# A minibinder against a PPPDE domain-containing protein

The starting design is a helical minibinder of 70 residues, set against the loops and strands of a PPPDE domain-containing protein from Dothideomycetidae. All structures and effects on binding described here come from prediction, not from laboratory tests.

Target (possibly one domain of the full protein): MAHAPTMTTVHINIIVYKGSPLDYTQYRHTALWLRFADGSPSLLAHIIGPLGGFIFEWKQSSKPWETQRYAKTVDVGCLTVAATPTQTVQALQSTPIKNRDREFNCQTWVENALKRLKDAGFLSEEAYSKGVDGMVEAIAEAEAEDTEELE

Starting binder: SKEEAVKELMRLVFADEEVKKLIRYASHGSPEGEKRVRILKALYKAARKLGVTGREFLEIQDDVYREIFQ

Here is the predicted structure of the unmutated complex.
Amino acid sequence: MAHAPTMTTVHINIIVYKGSPLDYTQYRHTALWLRFADGSPSLLAHIIGPLGGFIFEWKQSSKPWETQRYAKTVDVGCLTVAATPTQTVQALQSTPIKNRDREFNCQTWVENALKRLKDAGFLSEEAYSKGVDGMVEAIAEAEAEDTEELE
Amino acid sequence: SKEEAVKELMRLVFADEEVKKLIRYASHGSPEGEKRVRILKALYKAARKLGVTGREFLEIQDDVYREIFQ
Repeated sequence: MAHAPTMTTVHINIIVYKGSPLDYTQYRHTALWLRFADGSPSLLAHIIGPLGGFIFEWKQSSKPWETQRYAKTVDVGCLTVAATPTQTVQALQSTPIKNRDREFNCQTWVENALKRLKDAGFLSEEAYSKGVDGMVEAIAEAEAEDTEELE
Repeated sequence: SKEEAVKELMRLVFADEEVKKLIRYASHGSPEGEKRVRILKALYKAARKLGVTGREFLEIQDDVYREIFQ
């Protein structure tokens, strides 16, 4: 039977997915993948939808790489404090979704979510910087099909 | 113009309520997400026949998304 949730070590990765229909840098999708040391089901947390209409989604995701769209996993690190899966998702869900901002997308949401954790003391500066730098590098690995076709 | 032709085609495709649901709610890697990808690839293929580049297509798509979903 279910028992009270326990606080546990939370590991954070960024999962990067290829853009569609074209895999350009700014159109790659990014999501936070949460793993829990107590064996709770891993969770994916991100924003989904079109520009201007993003919504928050979380779901269980044990194998986020199992899709033709998968590009890369970026390591971030652990939260500085133990938390439950629910607390972790709720903290991420509080990250503003700025649908009226023309420069806002899933990549900026991930950076903002990690920055909020860092600013609150729940993620070290080193983990934050490593995660964001890794994400920037991973999305930059996209190669534009139309660029090659235009040549 | 070719850009306006592509924009009108996108408006027509995205007016379909089932397509709107896929664009709003399909998660990456799900069957719904794969269907969304197929629709966007078909749209892109049609747009290329009209002469737009991939960069132009994505910029037009962003404009139409904001028009319809914001």

The binder's helix 2 lies against target Pro50 and Ile55, and the loop after it hydrogen-bonds to target Glu57 and Lys59. Helix 3 covers target Ser20, Pro21 and Leu22, while helix 4 runs from target Tyr24 and Tyr27 to Leu51 and Arg102. Each step mutates the running best, which at first is this design.

## Along helices 3 and 4

Step 1, Lys41Arg, makes for a far worse predicted binder. Lys41, on helix 3, rests against target Pro21, near the like charge of target Arg69. Arginine keeps that charge and adds bulk, but the variant has no reliable placement on the target, so the cause is unclear.

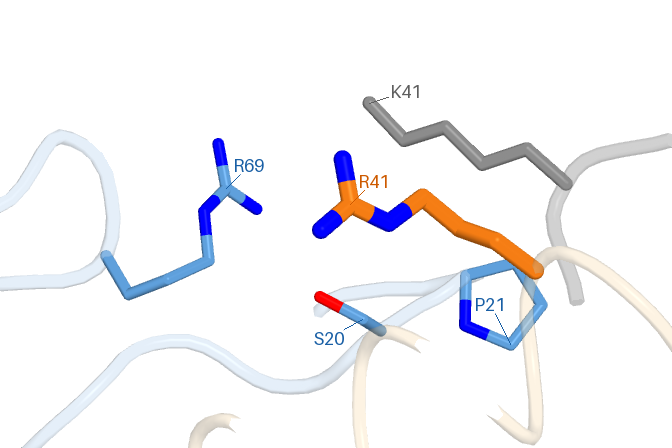
Lys41Arg laid onto the earlier pose near target Ser20, Pro21 and Arg69, with the old side chain gray, the new one orange and target residues blue. The close-ups each come from a single predicted structure, whose polar contacts are dashed; only those that persist from model to model count as bonds in the text.

In step 2, the binder carrying Leu58Val and Gln70Glu shows a large loss of predicted affinity and no dependable pose. Leu58, on helix 4, nestles among target Leu22, Tyr24 and Tyr27, and the terminal Gln70 meets target Gly52. One mutation shortens a hydrophobic side chain and the other adds a charge; their effects cannot be separated.

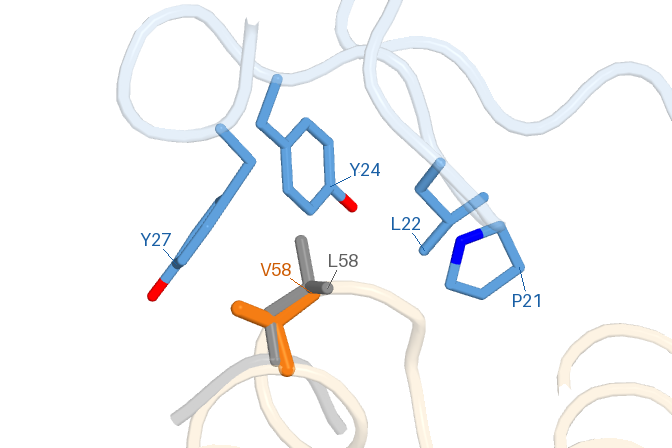
Leu58Val beside target Pro21, Leu22, Tyr24 and Tyr27.

Step 3 brings Arg66Phe, which is predicted to underperform the running best by a wide margin. Arg66, on helix 4, hydrogen-bonds to the backbone of target Asp101 and Arg102. Phenylalanine cannot make those bonds, which may be why the variant's position becomes uncertain.

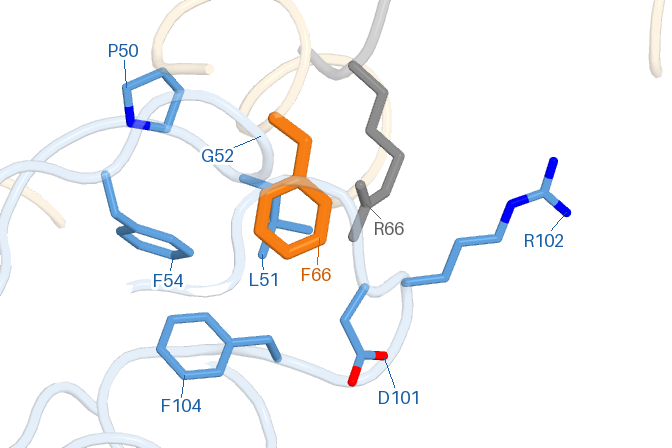
Arg66Phe laid onto the earlier pose near target Leu51, Asp101 and Arg102.

Phe69Tyr, in step 4, makes for a worse binder in the prediction. Either ring, at the end of helix 4, lies against target Pro50, though binder Arg55 now loses touch with target Tyr24. The added hydroxyl may be unwelcome on this nonpolar patch. The starting design remains the running best.

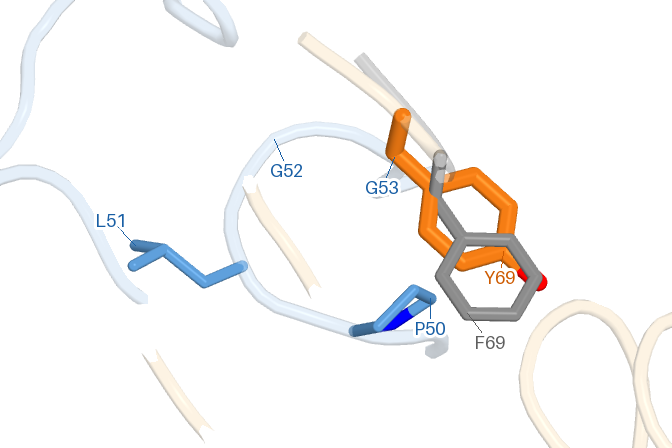
Phe69Tyr beside target Pro50, Leu51, Gly52 and Gly53.

## Around the target's prolines, tyrosines and strands

With Arg24Leu and Arg55Glu, step 5 shows a gain in predicted affinity. On helix 2, Arg24 only grazes the target around Pro50, whereas leucine settles against that proline. On helix 4, Glu55 keeps the contact Arg55 had with target Tyr24, while binder Tyr65 loses target Leu51. Leucine suits a proline's nonpolar ring, but neither mutation can be credited alone. Both are carried forward.

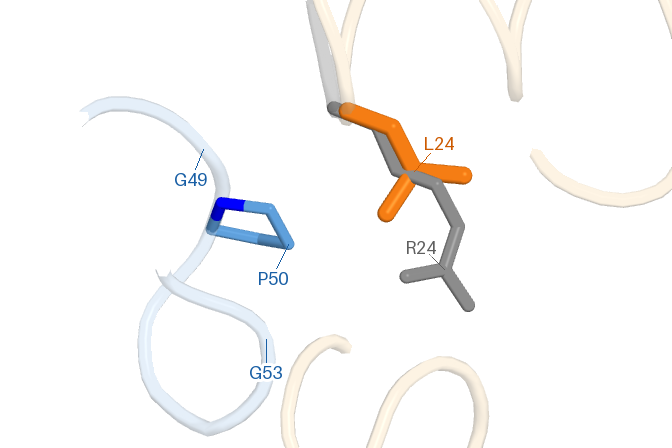
Arg24Leu beside target Gly49, Pro50 and Gly53.

The binder of step 6, carrying Leu58Gly, is predicted to fall far short of the new running best and has no settled pose. Glycine removes the side chain that fills the space among target Leu22, Tyr24 and Tyr27, and it also tends to destabilize helices. Either could explain the loss.

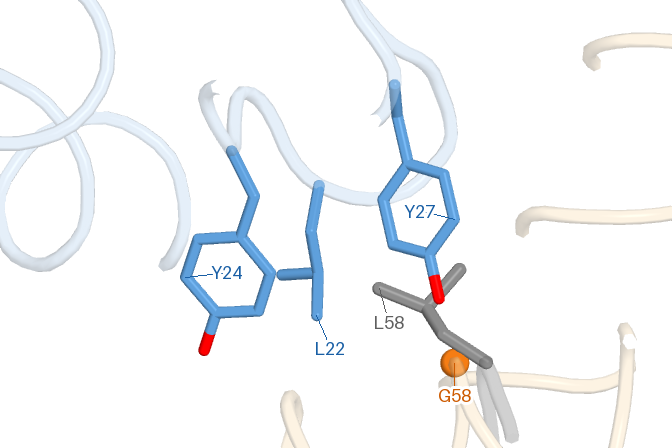
Leu58Gly beside target Leu22, Tyr24 and Tyr27.

Step 7, Ser27Ala, makes for a much weaker predicted binder that cannot be placed with confidence. Ser27, in the loop after helix 2, hydrogen-bonds to Glu57 and Lys59 on a target strand. Alanine lacks only the hydroxyl, suggesting that this small polar group is an anchor.

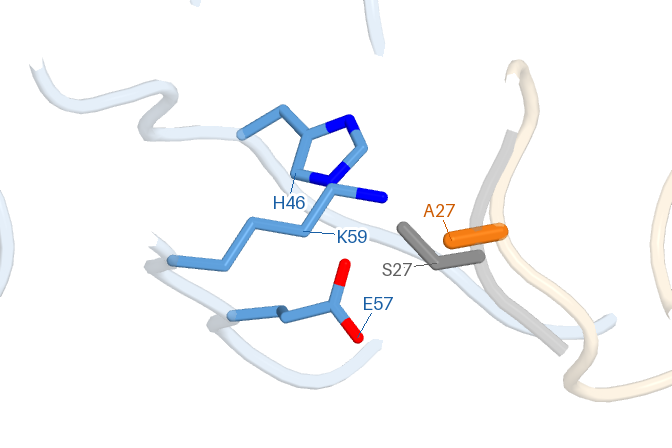
Ser27Ala beside target His46, Glu57 and Lys59.

In step 8, Asp62Met shows a steep drop in computed affinity, with no trustworthy pose. Asp62, on helix 4, hydrogen-bonds to target Tyr27 and touches target Leu51. Methionine offers more hydrophobic surface, but probably cannot make up for a carboxylate paired with the tyrosine.

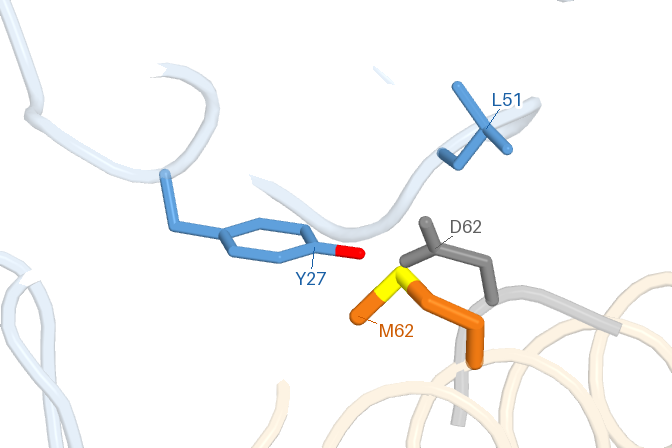
Asp62Met beside target Tyr27 and Leu51.

Step 9 introduces Glu55Ile, predicted to bind far less well than the running best. Glu55 lies against target Tyr24; the isoleucine variant has no clear placement. Arginine and glutamate have both been accommodated here, so a flexible polar side chain may fit better than a branched hydrophobic one.

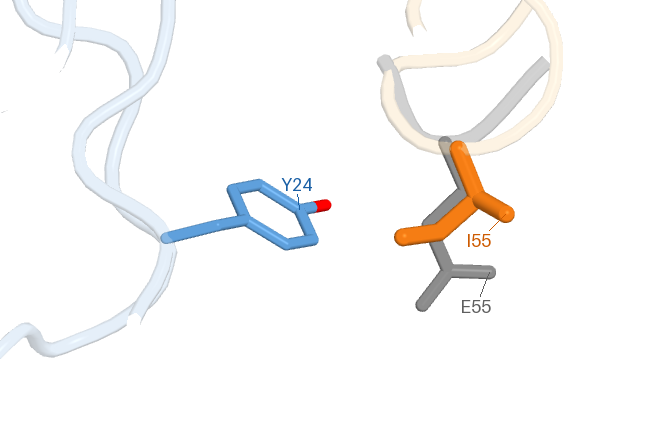
Glu55Ile laid onto the earlier pose near target Tyr24.

Together, Lys41Phe and Phe57Trp make for a far worse predicted binder in step 10, and its pose is unresolved. Lys41 and Phe57 both touch target Pro21, from helices 3 and 4 respectively. Larger rings may crowd the proline, though either mutation could be responsible. The design from step 5 stays the running best.

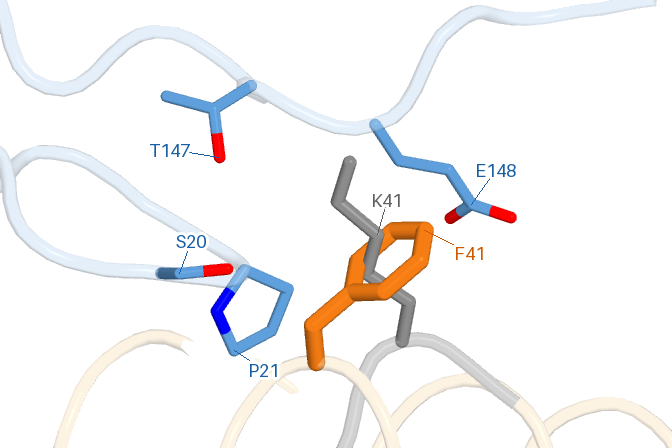
Lys41Phe laid onto the earlier pose near target Ser20, Pro21, Thr147 and Glu148.

## Helices 2 and 3 and the target's acidic tail

In step 11, the binder carrying Lys41Arg shows a gain in predicted affinity. Like lysine, arginine touches target Pro21 and sits near target Arg69, but it also hydrogen-bonds to the proline's backbone, reaches target Leu150 and forms a salt bridge with target Glu145. Elsewhere, binder Arg66 gains target Leu51 and binder Glu55 loses target Tyr24.

Arginine's reach plausibly helps, and the mutation is carried forward. Yet it fared badly in step 1, before Arg24Leu and Arg55Glu were present. The contacts do not explain the reversal, a reminder that an outcome belongs to the whole sequence.

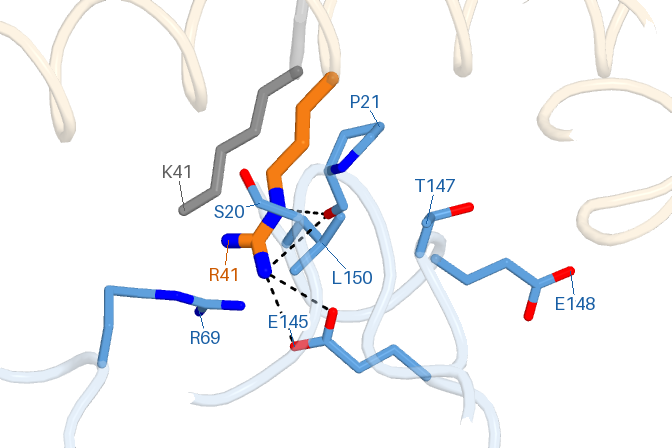
Lys41Arg beside target Pro21, Arg69, Glu145 and Leu150.

Step 12 brings Arg41Ser, which is predicted to trail the running best badly. Serine only brushes target Ser20 and Pro21, giving up the hydrogen bond and salt bridge. Binder Leu40 and Leu58 also lose target Pro21, although binder Tyr44 gains it. Escaping the like charge of target Arg69 apparently does not repay the lost reach.

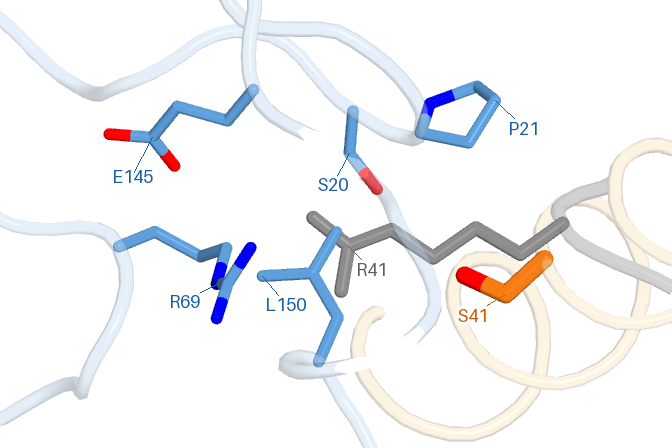
Arg41Ser beside target Ser20, Pro21, Arg69 and Glu145.

Ile23Val, in step 13, makes for a much worse binder in the prediction. Ile23, on helix 2, leans on target Pro50, while valine holds no lasting contact. Binder Tyr25 picks up target Ile48, Gly49 and Pro50, and binder His28 loses a hydrogen bond to target His29. Removing a single carbon seems enough to reseat this region.

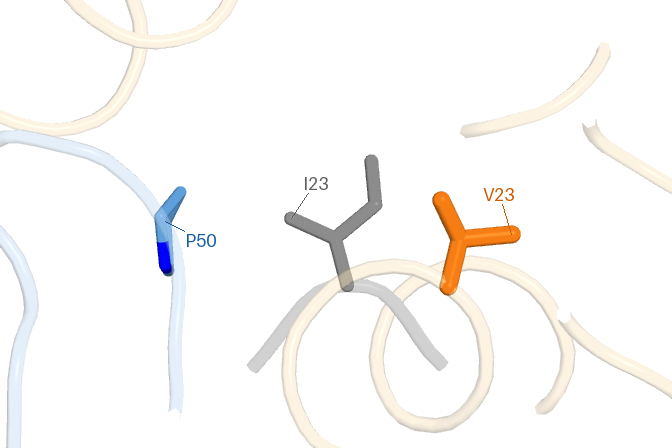
Ile23Val beside target Pro50.

Step 14, Arg48Lys, shows essentially no change in predicted affinity. Arg48, on helix 3, forms a salt bridge with target Glu148, whereas lysine merely skims target Asp146. That bridge to the tail probably contributes little. The running best keeps Arg48.

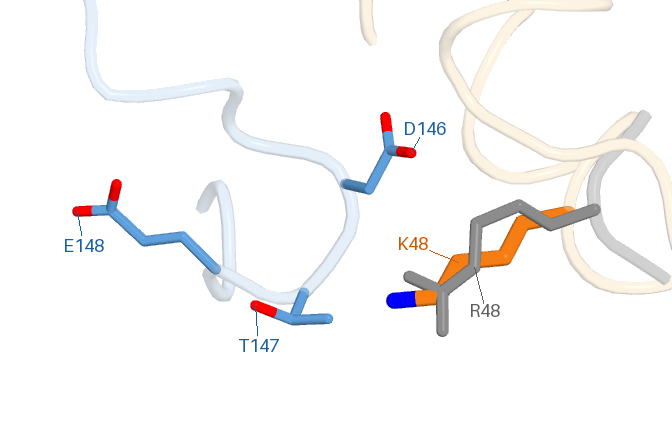
Arg48Lys beside target Asp146, Thr147 and Glu148.

## Helix 4 and the rim of the interface

The binder of step 15, carrying Arg66Phe, is predicted to outperform the running best. By now Arg66 lacks the backbone hydrogen bonds it had in step 3, and lies against target Leu51 and the like-charged target Arg102. Phenylalanine keeps both neighbors, removes the repulsion and adds target Gly52 and Arg100, while binder Lys45 loses target Glu151. With those bonds already gone, the ring presumably costs less than before. The mutation is carried forward.

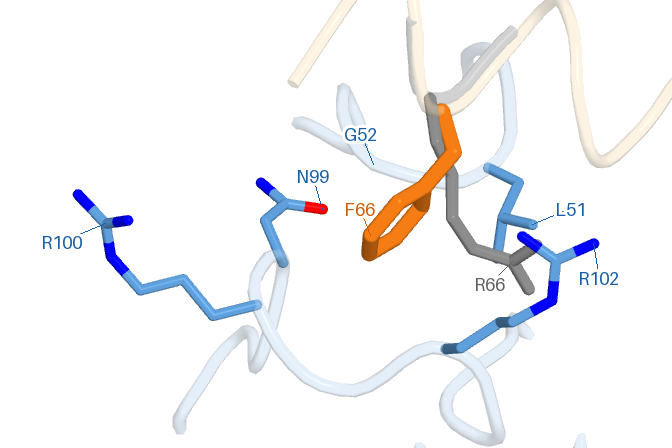
Arg66Phe beside target Leu51, Gly52, Arg100 and Arg102.

Step 16, Phe69His, makes for a far worse predicted binder. Histidine keeps target Pro50 and adds target Gly52 and Gly53, but binder Ile23 loses the proline as binder Tyr25 moves onto it. As with tyrosine in step 4, a more polar ring seems a poor match, even when it touches more of the target.

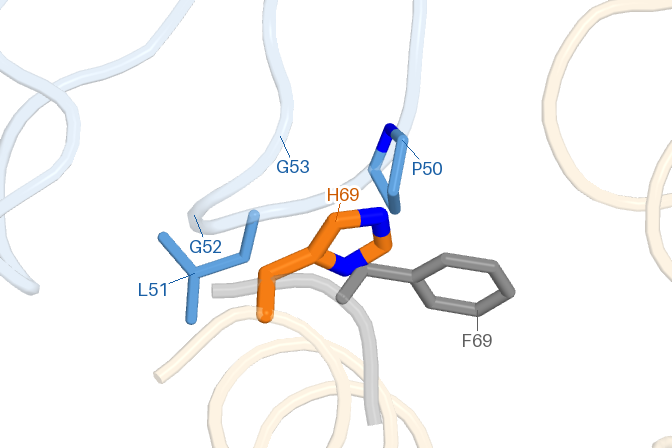
Phe69His beside target Pro50, Leu51, Gly52 and Gly53.

In step 17, Glu59Asp shows a large loss of predicted affinity and leaves the pose in doubt. Glu59, on helix 4, has only marginal contact with target Tyr27 and Arg102, which does not explain so large an effect. Aspartate's lower helix propensity might contribute.

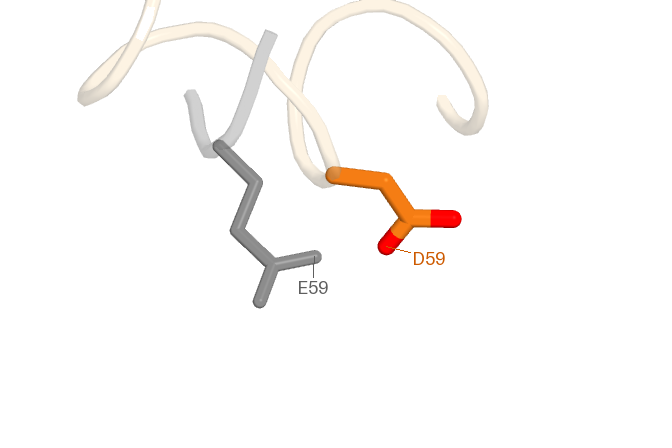
Glu59Asp laid onto the earlier pose, with no target residue close enough to draw.

Step 18 pairs Val37Thr with Tyr65Met, and is predicted to underperform the running best severely, without a credible pose. Val37, on helix 3, hardly reaches target Ser20, while Tyr65, on helix 4, covers target Pro50 and Leu51. Losing that ring is a plausible cause, but the threonine cannot be ruled out.

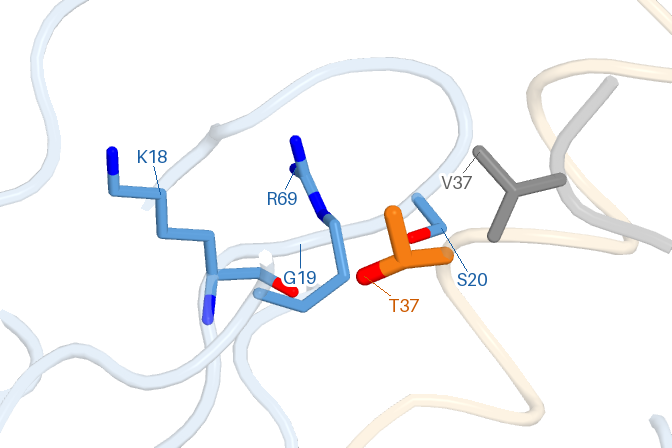
Val37Thr laid onto the earlier pose near target Lys18, Gly19, Ser20 and Arg69.

## The whole interface

The best design overall comes from step 15 and carries Arg24Leu, Lys41Arg, Arg55Glu and Arg66Phe. It is predicted to bind far better than the start, with a confidently modelled interface.

Final binder: SKEEAVKELMRLVFADEEVKKLILYASHGSPEGEKRVRILRALYKAARKLGVTGEEFLEIQDDVYFEIFQ

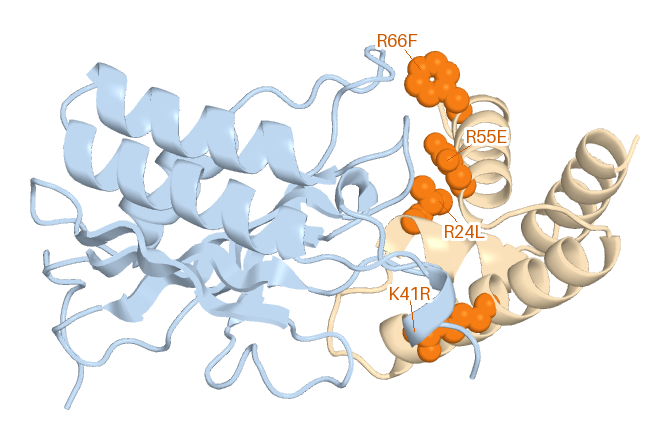
The final complex, with the target pale blue, the binder pale orange and the side chains that differ from the start as orange spheres.

The predictions favor hydrophobic cover for the target's two proline patches. At target Pro50 and Leu51, the binder supplies Ile23, Leu24, Tyr65 and Phe69, with Phe66 extending toward target Arg102. At target Pro21 and Leu22, it supplies Leu40, Tyr44, Phe57 and Leu58. Shortening Ile23 or Leu58, or making the ring at position 69 more polar, is disfavored.

They also favor keeping the polar anchors: binder Ser27 for target Glu57 and Lys59, and binder Asp62 for target Tyr27. The binder should keep glutamate rather than aspartate at position 59, avoid isoleucine at 55 and have a long, basic side chain at 41, although Arg41's hydrogen bond and salt bridge do not persist in the final model. Arg41 and Phe66 are favored only in the later designs, so neither should be assumed to help in another sequence.